# A Nanobody at the Exposed Phenylalanine of a TfoX N-Terminal Domain

## A greasy patch among charges

A phenylalanine sits on a helix of the target where a binder can reach it, with an arginine just before it and an aspartate three positions after. That mixture of an aromatic ring and close-set charges gives the site its character. The target is a TfoX N-terminal domain-containing protein from Actinomycetes, and the binder is a nanobody. Every structure described here is a computed model, and the rankings were computed from such models, not measured at the bench.

Target sequence: MAYDRQLAERLREALDGQTHVREVSMFGGLSFMVNERLTVGANTNGDLLVRVDPSRVDALLGVNGAEWAEMSGRRMSKGWLVVSRSDVEPKAALRFWVDLALEHNAQDAGGKTADKPAEKTAGRARKKLT

Starting nanobody: EVQLVESGGGLVQPGGSLRLSCAASGVTGTFRFVGWFRQAPGKGREFVATHRIRGSSGRTNYADSVKGRFTISRDNAGNSVYLQMNSLRAEDTAVYYCLFLTSSRSPGRGKAAYWGQGTQVTVSS

In silico complex, binder last:
């Protein structure tokens, strides 16, 4: 899983300023929990999985080729986007998406108990992502 | 209602300069990201430059293809954003759109992102 490892290292670097980061193996890839919420991930194809504000999804689809994320052929909940390896190869493109995910993460942290809502919805997911 | 008005596009020779402006009116929330995207014929909108607004500081991010040539800025009131484009090339030809992203918890949550109508930039000899 060479592509997964390279993107994962780039995500570690991009998240270096955060204090509550955990890595979780999920769906054959690596996901990053920030404040006990899934935020970004690297799948086995080297594609970026990113969690953004659901209310922004319609405006963000197609930006840098971003698509609604799918698992086992079904769309994930609103707010999960996938961006291809080639579209996030530039550092600036990766930084844009990571910053957007952290913005959403910071706003959600203010009033919620720590739990894993995305993990529950993905608990029966297969090991491949599109 | 929130409206974004772009201006400053036009026809310019390679190596020339243009300054794009985007003014927001009717804003009722706090903007969190402002930026510029572009779309060439037959392609999707691609990232050009963004500025993440974080209190008194922020982070500016440029696509590699424009770094060193383009500069994003905004006024201190935050309702206008600009793109200074220098050393323009034919591949910069596109419709340029400004984007303002609001806080996810703003009133009227059904509108969290606003696009302008676009301004044409054409770089040709």
């Amino acid at each position: 899983m060479a592509y997964d490892r390279q993107l994962a290292e780039r995500l570690r670097e991009a998240l270096d300023g955060q204090t509550h980061v955990r890595e979780v193996s999920m769906f054959g890839g690596l996901s990053f929990m920030v404040n006990e919420r899934l935020t970004v991930g690297a799948n086995t194809n080297g594609d970026l999985l990113v969690r953004v504000d659901p209310s922004r999804v319609d405006a963000l689809l197609g930006v840098n080729g971003a698509e609604w994320a799918e698992m086992s052929g079904r769309r994930m909940s609103k707010g999960w986007l996938v961006v291809s390896r080639s579209d996030v190869e530039p550092k600036a493109a990766l930084r844009f998406w990571v910053d957007l995910a952290l913005e959403h993460n910071a706003q959600d942290a203010g009033g919620k108990t720590a739990d894993k809502p995305a993990e529950k919805t993905a608990g029966r997911a297969r090991k491949k992502l599109t | 209602e929130v409206q974004l008005v772009e201006s400053g596009g036009g026809l310019v020779q390679p190596g020339g300069s243009l300054r794009l402006s985007c003014a927001a009116s009717g804003v009722t929330g706090t903007f969190r990201f402002v930026g510029w995207f572009r779309q060439a014929p037959g392609k999707g909108r691609e990232f050009v430059a963004t500025h993440r607004i974080r209190g008194s500081s922020g982070r500016t991010n440029y696509a590699d293809s424009v770094k060193g040539r383009f500069t994003i800025s905004r006024d201190n009131a935050g309702n206008s954003v600009y793109l200074q484009m220098n050393s323009l090339r034919a591949e910069d030809t596109a419709v340029y759109y400004c984007l303002f992203l609001t806080s996810s918890r703003s009133p009227g949550r059904g509108k969290a992102a606003y696009w302008g109508q676009g301004t044409q930039v054409t770089v040709s000899s």

Residues are numbered sequentially along each chain. The phenylalanine is target Phe96, flanked by target Arg95 and Asp99, with Leu100 and Glu103 further on. In the starting model, the binder's framework residues Phe37 and Phe47 and its CDR2 residue Thr50 lay against Phe96. Binder Arg32 in CDR1 paired with target Glu103, while Arg52 and Arg59, in and beside CDR2, both paired with target Asp99. CDR3 reached a separate area around target Ser55, Arg56 and Ala59.

## CDR3 near Gln107, CDR2 near Asp99

The first variant carried two CDR3 swaps, serine 103 to asparagine and arginine 105 to lysine. Ser103 had only grazed target Gln107, whereas Arg105 lay firmly against it. The variant ranked level with the parent, which was kept. Neither new side chain held a lasting contact, and binder Ala112 lost its touch on target Ser55, though binder Phe47 gained a backbone hydrogen bond to target Asn64. The contacts with Gln107 were perhaps expendable.

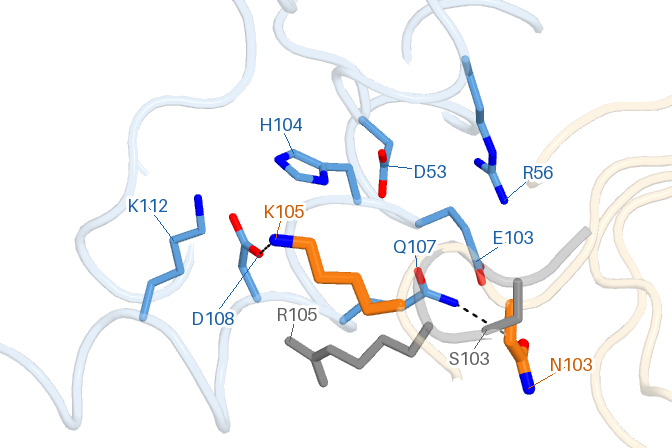
Serine 103 to asparagine and arginine 105 to lysine near target Gln107 and Asp108, with the old side chains gray, the new ones orange and the target's residues blue. Throughout, dashed lines are the polar contacts of just the one model drawn; the text follows the consensus of the predictions, so the two can differ.

The next variant changed three residues in and around CDR2: threonine 50 to isoleucine, arginine 52 to histidine and arginine 59 to tryptophan. Thr50 had touched target Phe96, and both arginines had formed salt bridges with target Asp99, Arg59 while also lying close to the like-charged target Arg95. This variant was predicted to bind worse, and the parent stayed. The model gave no dependable placement for the new side chains, so contacts cannot explain the loss.

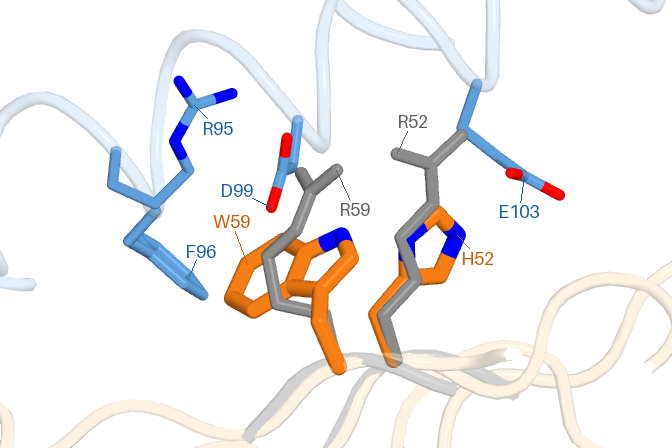
Arginine 59 to tryptophan and arginine 52 to histidine, with the variant laid onto the earlier design's pose, near target Arg95, Phe96, Asp99 and Glu103.

Both arginines were replaced again in a variant with arginine 52 to tyrosine, arginine 59 to histidine and, in CDR3, serine 103 to tyrosine. No change in ranking was predicted, and the parent was retained. Tyr52 lay against target Asp99 and Glu103, and Tyr103 against target Gln107, while His59 found no partner. Binder Arg32 lost its packing against Glu103, and Phe47 again gained its bond to Asn64. The broad aromatic contacts may have offset the missing salt bridges. Losing the two arginines is therefore not enough to account for the preceding variant's drop.

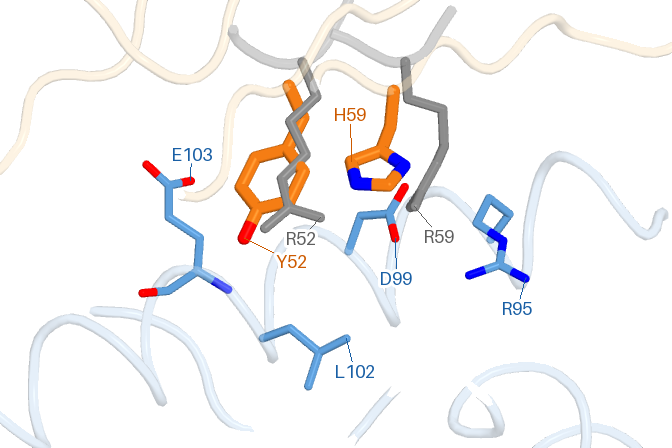
Arginine 52 to tyrosine and arginine 59 to histidine near target Arg95, Asp99, Leu102 and Glu103.

## CDR3 beside Arg56

Three CDR3 swaps came next: threonine 102 to tryptophan, arginine 105 to lysine and arginine 109 to serine. Thr102 had bonded to target Arg56 through its backbone, Arg105 had rested on target Gln107, and Arg109 had touched nothing on the target. The variant ranked about equal to the parent, which remained in place. Trp102 kept the backbone bond, Lys105 lost the Gln107 contact, Ser109 stayed free, and binder Ala112 again let go of target Ser55. Since the bond at 102 runs through the backbone, a much larger side chain could plausibly be accommodated there.

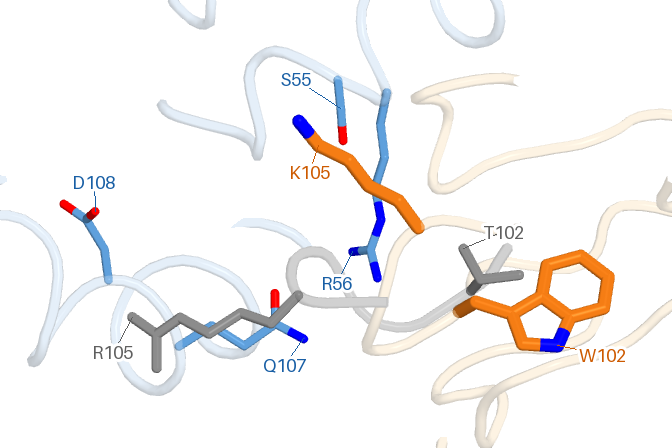
Threonine 102 to tryptophan and arginine 105 to lysine near target Ser55, Arg56, Gln107 and Asp108.

Another variant paired leucine 101 to aspartate with threonine 102 to tyrosine. Leu101 had pressed against target Arg56, beside the backbone bond made by Thr102. A large predicted loss followed, and the swaps were not carried forward. No trustworthy pose emerged. Giving up the nonpolar bulk of leucine may have cost more than an acid near arginine could return, but the two swaps were never separated.

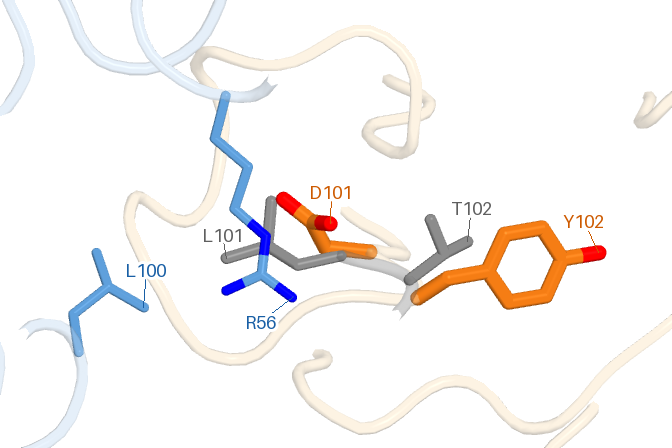
Leucine 101 to aspartate and threonine 102 to tyrosine, with the variant laid onto the earlier design's pose, near target Arg56 and Leu100.

## Charges facing Asp99 and Glu103

One variant combined arginine 52 to lysine in CDR2 with threonine 102 to glutamate and arginine 109 to histidine in CDR3. The old residues had, in turn, a salt bridge to target Asp99, a backbone bond to target Arg56, and no target contact. The ranking was essentially unchanged, and so was the parent. Lys52 only brushed Asp99, Glu102 kept the backbone bond, and His109 touched nothing. Binder Arg32 and Phe33 both lost contact with target Glu103, but Phe33 moved onto target Phe96, and binder Lys111 formed a salt bridge with target Asp53. That new charge pair may have balanced the losses.

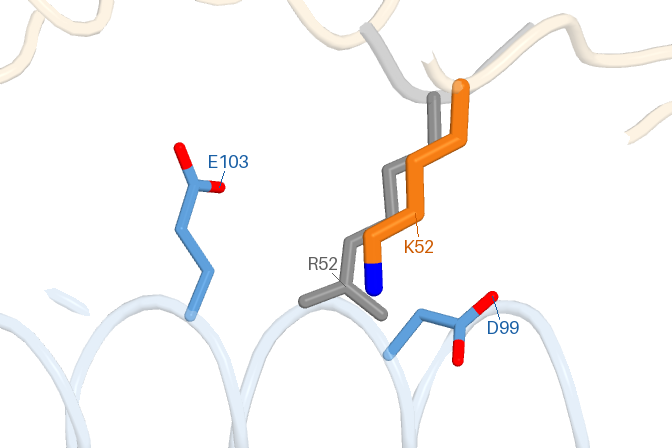
Arginine 52 to lysine near target Asp99 and Glu103.

The following variant held arginine 32 to glutamate in CDR1, arginine 52 to asparagine in CDR2 and leucine 101 to valine in CDR3. These replaced the partner of target Glu103, a partner of target Asp99, and the side chain resting on target Arg56. It ranked lower, and the parent was kept. With no reliable pose, the cause is uncertain, though a glutamate at 32 would probably be repelled by Glu103.

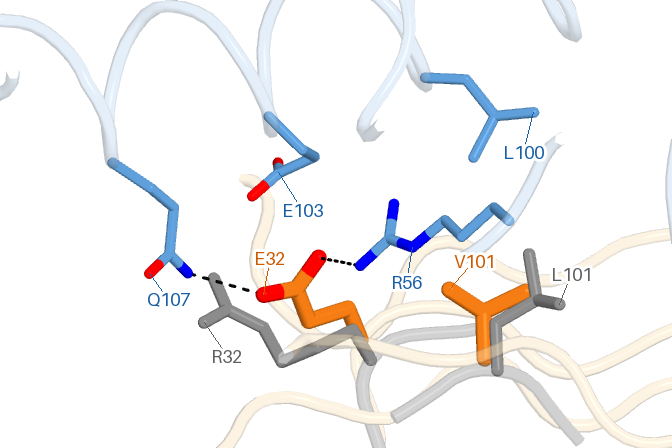
Arginine 32 to glutamate and leucine 101 to valine near target Arg56, Leu100, Glu103 and Gln107.

## The CDR1 and CDR2 loops

Two residues without target contacts were then changed: glycine 29 to proline in CDR1 and arginine 54 to isoleucine in CDR2. The variant was predicted to bind better and became the new parent. Neither Pro29 nor Ile54 made a steady contact. Binder Phe47 gained its backbone bond to target Asn64, but that bond had also appeared in variants that did not move up, so the contacts leave this gain unexplained.

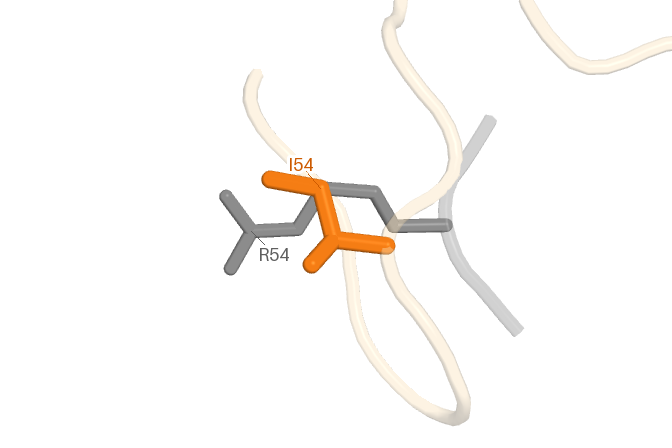
Arginine 54 to isoleucine, with no target residue close enough to be drawn.

On this parent, arginine 52 was changed to leucine, serine 106 to aspartate and alanine 112 to glycine. Arg52 had paired with target Asp99 and also touched target Leu102, Ser106 had no partner, and Ala112 rested on target Arg56. The result was a large predicted gain, and all three swaps were carried forward. Leu52 settled against target Asp99, Leu100 and Glu103. Asp106 touched nothing, and Gly112 only skimmed Ser55 and Arg56. Elsewhere, binder Arg32 reached target Gln107, Phe47 reached Ala93, and Ile54 reached Asp99. A nonpolar residue at 52 probably suits Leu100, but the swaps arrived together and the credit cannot be divided.

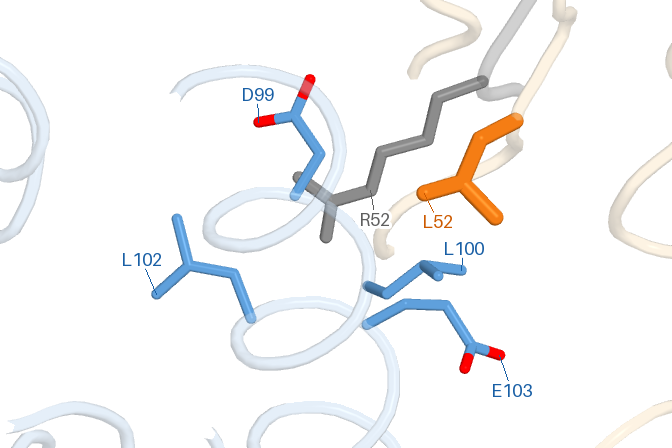
Arginine 52 to leucine near target Asp99, Leu100, Leu102 and Glu103.

CDR2 changed again with threonine 50 to tryptophan, isoleucine 54 to lysine and glycine 55 to alanine. In the parent, Thr50 touched target Phe96, Ile54 lay against target Asp99 and Glu103, and Gly55 was free. The variant ranked lower and was set aside. Trp50 spread over target Arg95, Phe96 and Asp99, yet Lys54 and Ala55 held nothing. Binder Arg32 lost Gln107, Phe47 lost its bond to Asn64, and Leu52 lost Leu100, against one new contact between binder Leu101 and Leu100. The wider aromatic surface apparently did not make up for what was lost around it.

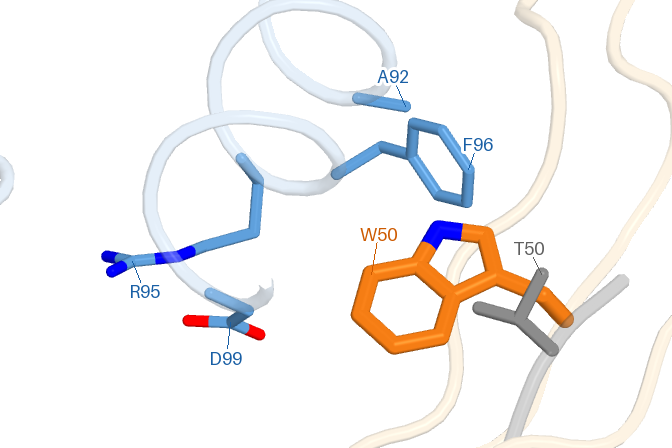
Threonine 50 to tryptophan near target Ala92, Arg95, Phe96 and Asp99.

## CDR3 and the far end of CDR2

A lighter pair of CDR3 swaps followed, threonine 102 to serine and proline 107 to serine. Thr102 held its backbone bond to target Arg56, and Pro107 had no contact. The variant and its parent ranked alike, so the parent stood. Ser102 kept the bond, Ser107 remained free, and the unchanged binder Ser103 gained a hydrogen bond to target Gln107. With the Arg56 bond intact, little was probably altered.

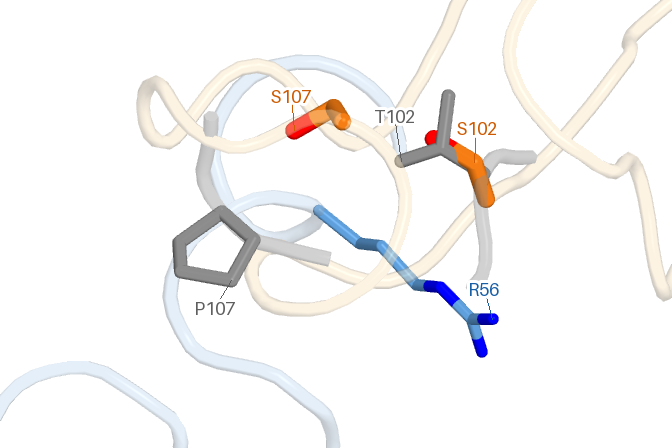
Threonine 102 to serine and proline 107 to serine, with target Arg56 drawn.

Next came threonine 50 to aspartate, isoleucine 54 to histidine and, in CDR3, serine 104 to tyrosine. Thr50 touched target Phe96, Ile54 lay on Asp99 and Glu103, and Ser104 lightly met target Asp53. The variant was predicted to bind worse, and the parent was unchanged. The whole pose shifted. Asp50 only skimmed Phe96, while His54 and Tyr104 lost their partners. Binder Arg32, Phe47 and Leu52 gave up Gln107, Ala93 and Leu100, though binder Asn61 gained Ala92 and Leu101 gained Leu100. A charged aspartate is likely a poor neighbor for an aromatic ring, but the shift blurs any single cause.

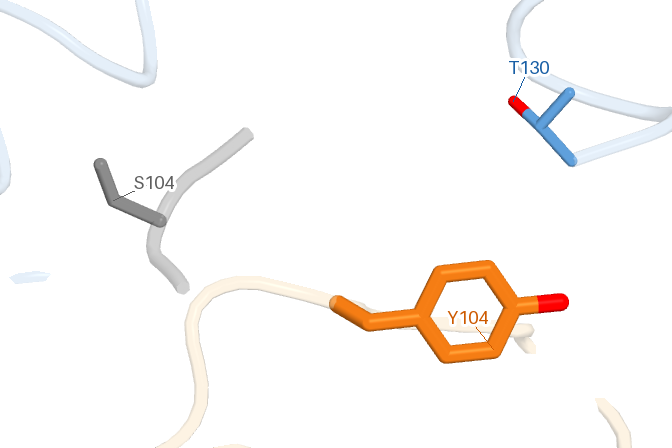
Serine 104 to tyrosine, with the old binder laid onto the new pose, near target Thr130.

A further variant carried leucine 52 to arginine, isoleucine 54 to serine and glycine 112 to alanine. Leu52 and Ile54 together covered target Asp99 and Glu103, with Leu52 also on Leu100, and Gly112 grazed Ser55 and Arg56. It ranked far lower, leaving the parent in place. Arg52 barely met Asp99, and Ser54 met nothing, although Ala112 sat more firmly on Ser55 and Arg56. Binder Phe33 turned from Phe96 to Asp99 and Glu103, Arg59 gained contact with Arg95, Arg32 lost Gln107, and Phe47 lost its bond to Asn64. The loss of nonpolar surface at both CDR2 positions is a likely contributor.

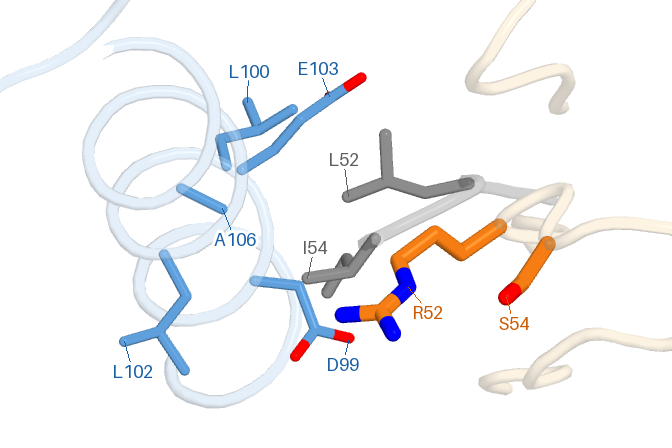
Leucine 52 to arginine and isoleucine 54 to serine near target Asp99, Leu100, Leu102, Glu103 and Ala106.

Charge was redistributed by arginine 32 to histidine, leucine 52 to lysine and arginine 59 to glutamate. Arg32 touched target Gln107, Leu52 covered Asp99, Leu100 and Glu103, and Arg59 paired with Asp99. Another large predicted loss resulted, and the parent was kept. His32 did bond to Glu103, and Lys52 formed a salt bridge with Asp99, but Glu59 had no partner. Binder Phe33 exchanged Phe96 for Asp99, Phe47 left Ala93, and Ile54 left Asp99. An acid at 59, near Asp99, was probably unfavorable.

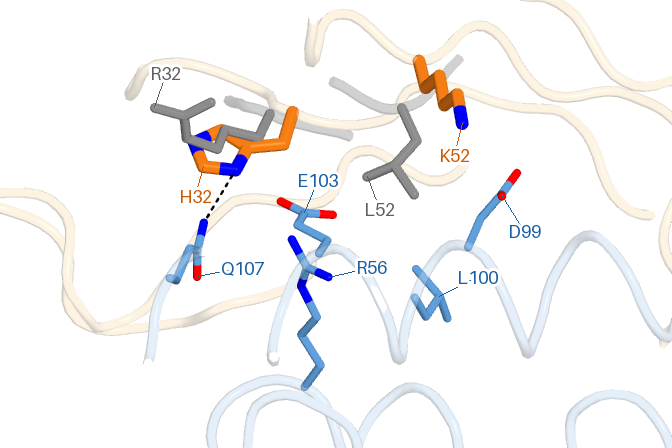
Leucine 52 to lysine and arginine 32 to histidine near target Arg56, Asp99, Leu100, Glu103 and Gln107.

## The CDR3 stem at Ser55 and Ala59

Here threonine 102 to serine and arginine 109 to serine were joined by alanine 113 to glycine. Thr102 made its backbone bond to target Arg56, Arg109 was free, and Ala113 lightly touched target Ser55 and Ala59. The variant ranked higher and became the parent. The recorded contacts of all three positions were the same as before, so they do not explain the gain. The two serines had each appeared earlier in variants that held level, which draws attention to Gly113 without proving its role.

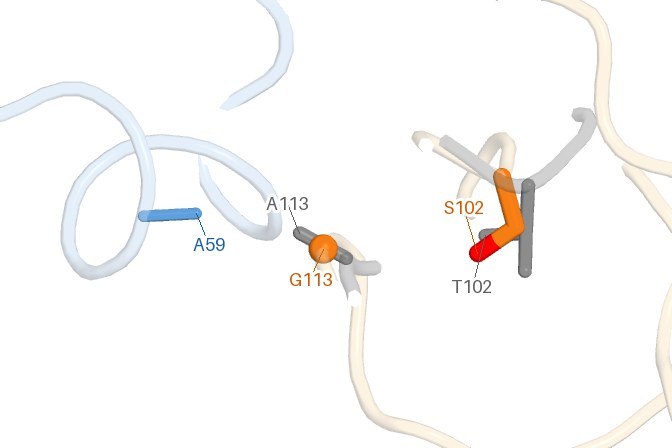
Threonine 102 to serine and alanine 113 to glycine near target Ala59.

Both stem glycines were then returned to alanine, at 112 and 113, along with isoleucine 54 to arginine. In the parent, Gly112 shared a backbone-to-backbone hydrogen bond with target Ser55, Gly113 touched Ser55 and Ala59 lightly, and Ile54 lay on Asp99 and Glu103. The variant was predicted to bind worse and was not kept. Arg54 found no partner, Ala112 touched Ser55 without the bond, and Ala113 grazed Arg56 and Ala59. Binder Leu52 lost Leu100, despite new contacts from Arg32 to Glu103, Arg59 to Arg95 and Ser103 to Gln107. Losing isoleucine's nonpolar contact may have contributed.

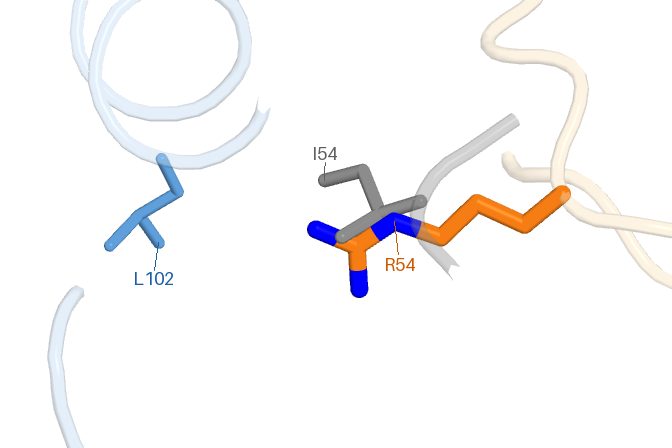
Isoleucine 54 to arginine, with the old binder laid onto the new pose, near target Leu102.

## CDR2 at Leu100, CDR3 at Asp53

Leucine 52 to tyrosine and isoleucine 53 to asparagine in CDR2 were combined with serine 104 to glycine in CDR3. Leu52 covered target Asp99, Leu100 and Glu103, Ile53 brushed Glu103, and Ser104 held target Asp53 by two hydrogen bonds, one through its backbone. This variant ranked lower, and the parent remained. Tyr52 kept Asp99 and Glu103 but not Leu100, Asn53 touched nothing, and Gly104 bonded through its backbone to Ser55 instead of Asp53. Binder Phe33 moved from Phe96 to Asp99 and Glu103, Arg32 from Gln107 to Glu103, and Ile54 left Asp99. Glycine, lacking a side chain, could not replace all that serine offered Asp53, which may be part of the loss.

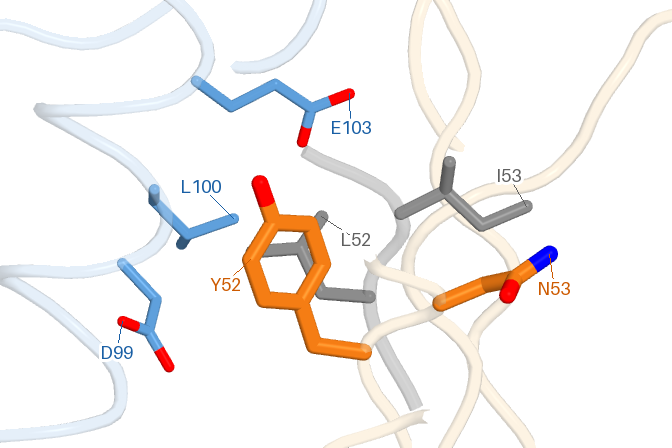
Leucine 52 to tyrosine and isoleucine 53 to asparagine near target Asp99, Leu100 and Glu103.

## What this target wants from a binder

The best design overall was the parent that gained Ser102, Ser109 and Gly113, on top of Pro29, Leu52, Ile54, Asp106 and Gly112. It ranked far higher than the starting nanobody.

Best design: EVQLVESGGGLVQPGGSLRLSCAASGVTPTFRFVGWFRQAPGKGREFVATHLIIGSSGRTNYADSVKGRFTISRDNAGNSVYLQMNSLRAEDTAVYYCLFLSSSRDPGSGKGGYWGQGTQVTVSS

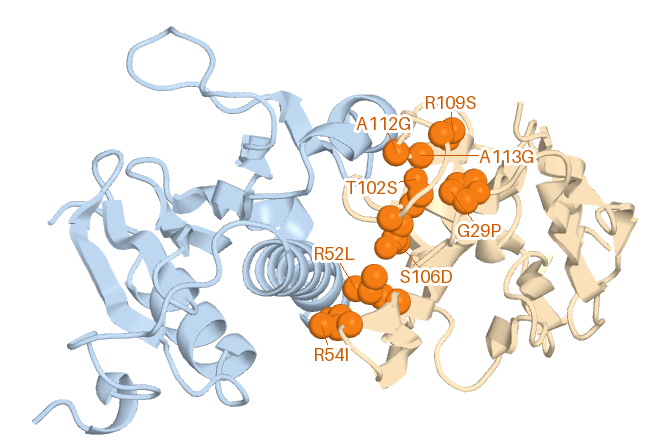
The whole complex, with the target pale blue, the binder pale orange and the side chains that differ from the start shown as orange spheres.

The predictions favor nonpolar side chains at binder positions 52 and 54, where leucine and isoleucine lie along target Asp99, Leu100 and Glu103. Once they were in place, every polar or charged replacement tried at 54, and arginine, lysine or tyrosine at 52, came with a lower ranking, though always alongside other swaps. A salt bridge to Asp99 from position 52 did not rescue its variant.

Around that greasy strip, positive charge still has a place. Arg32 faces Glu103, and both variants that replaced it fell. Arg59 pairs with Asp99; histidine there was tolerated once, but glutamate is best avoided. At position 50, beside Phe96, the modest threonine outlasted isoleucine, tryptophan and aspartate, none of them tested alone.

In CDR3, leucine 101 on target Arg56 appears worth keeping, as does serine 104 at Asp53. Position 102 works through its backbone and is permissive, while 105 accepted lysine without a predicted loss. Glycines at 112 and 113 are favored near Ser55 and Ala59, with their separate shares unresolved. The framework contacts of Phe37, Phe47 and Trp115 with the target's nonpolar surface were never varied, so the prudent course is to preserve them.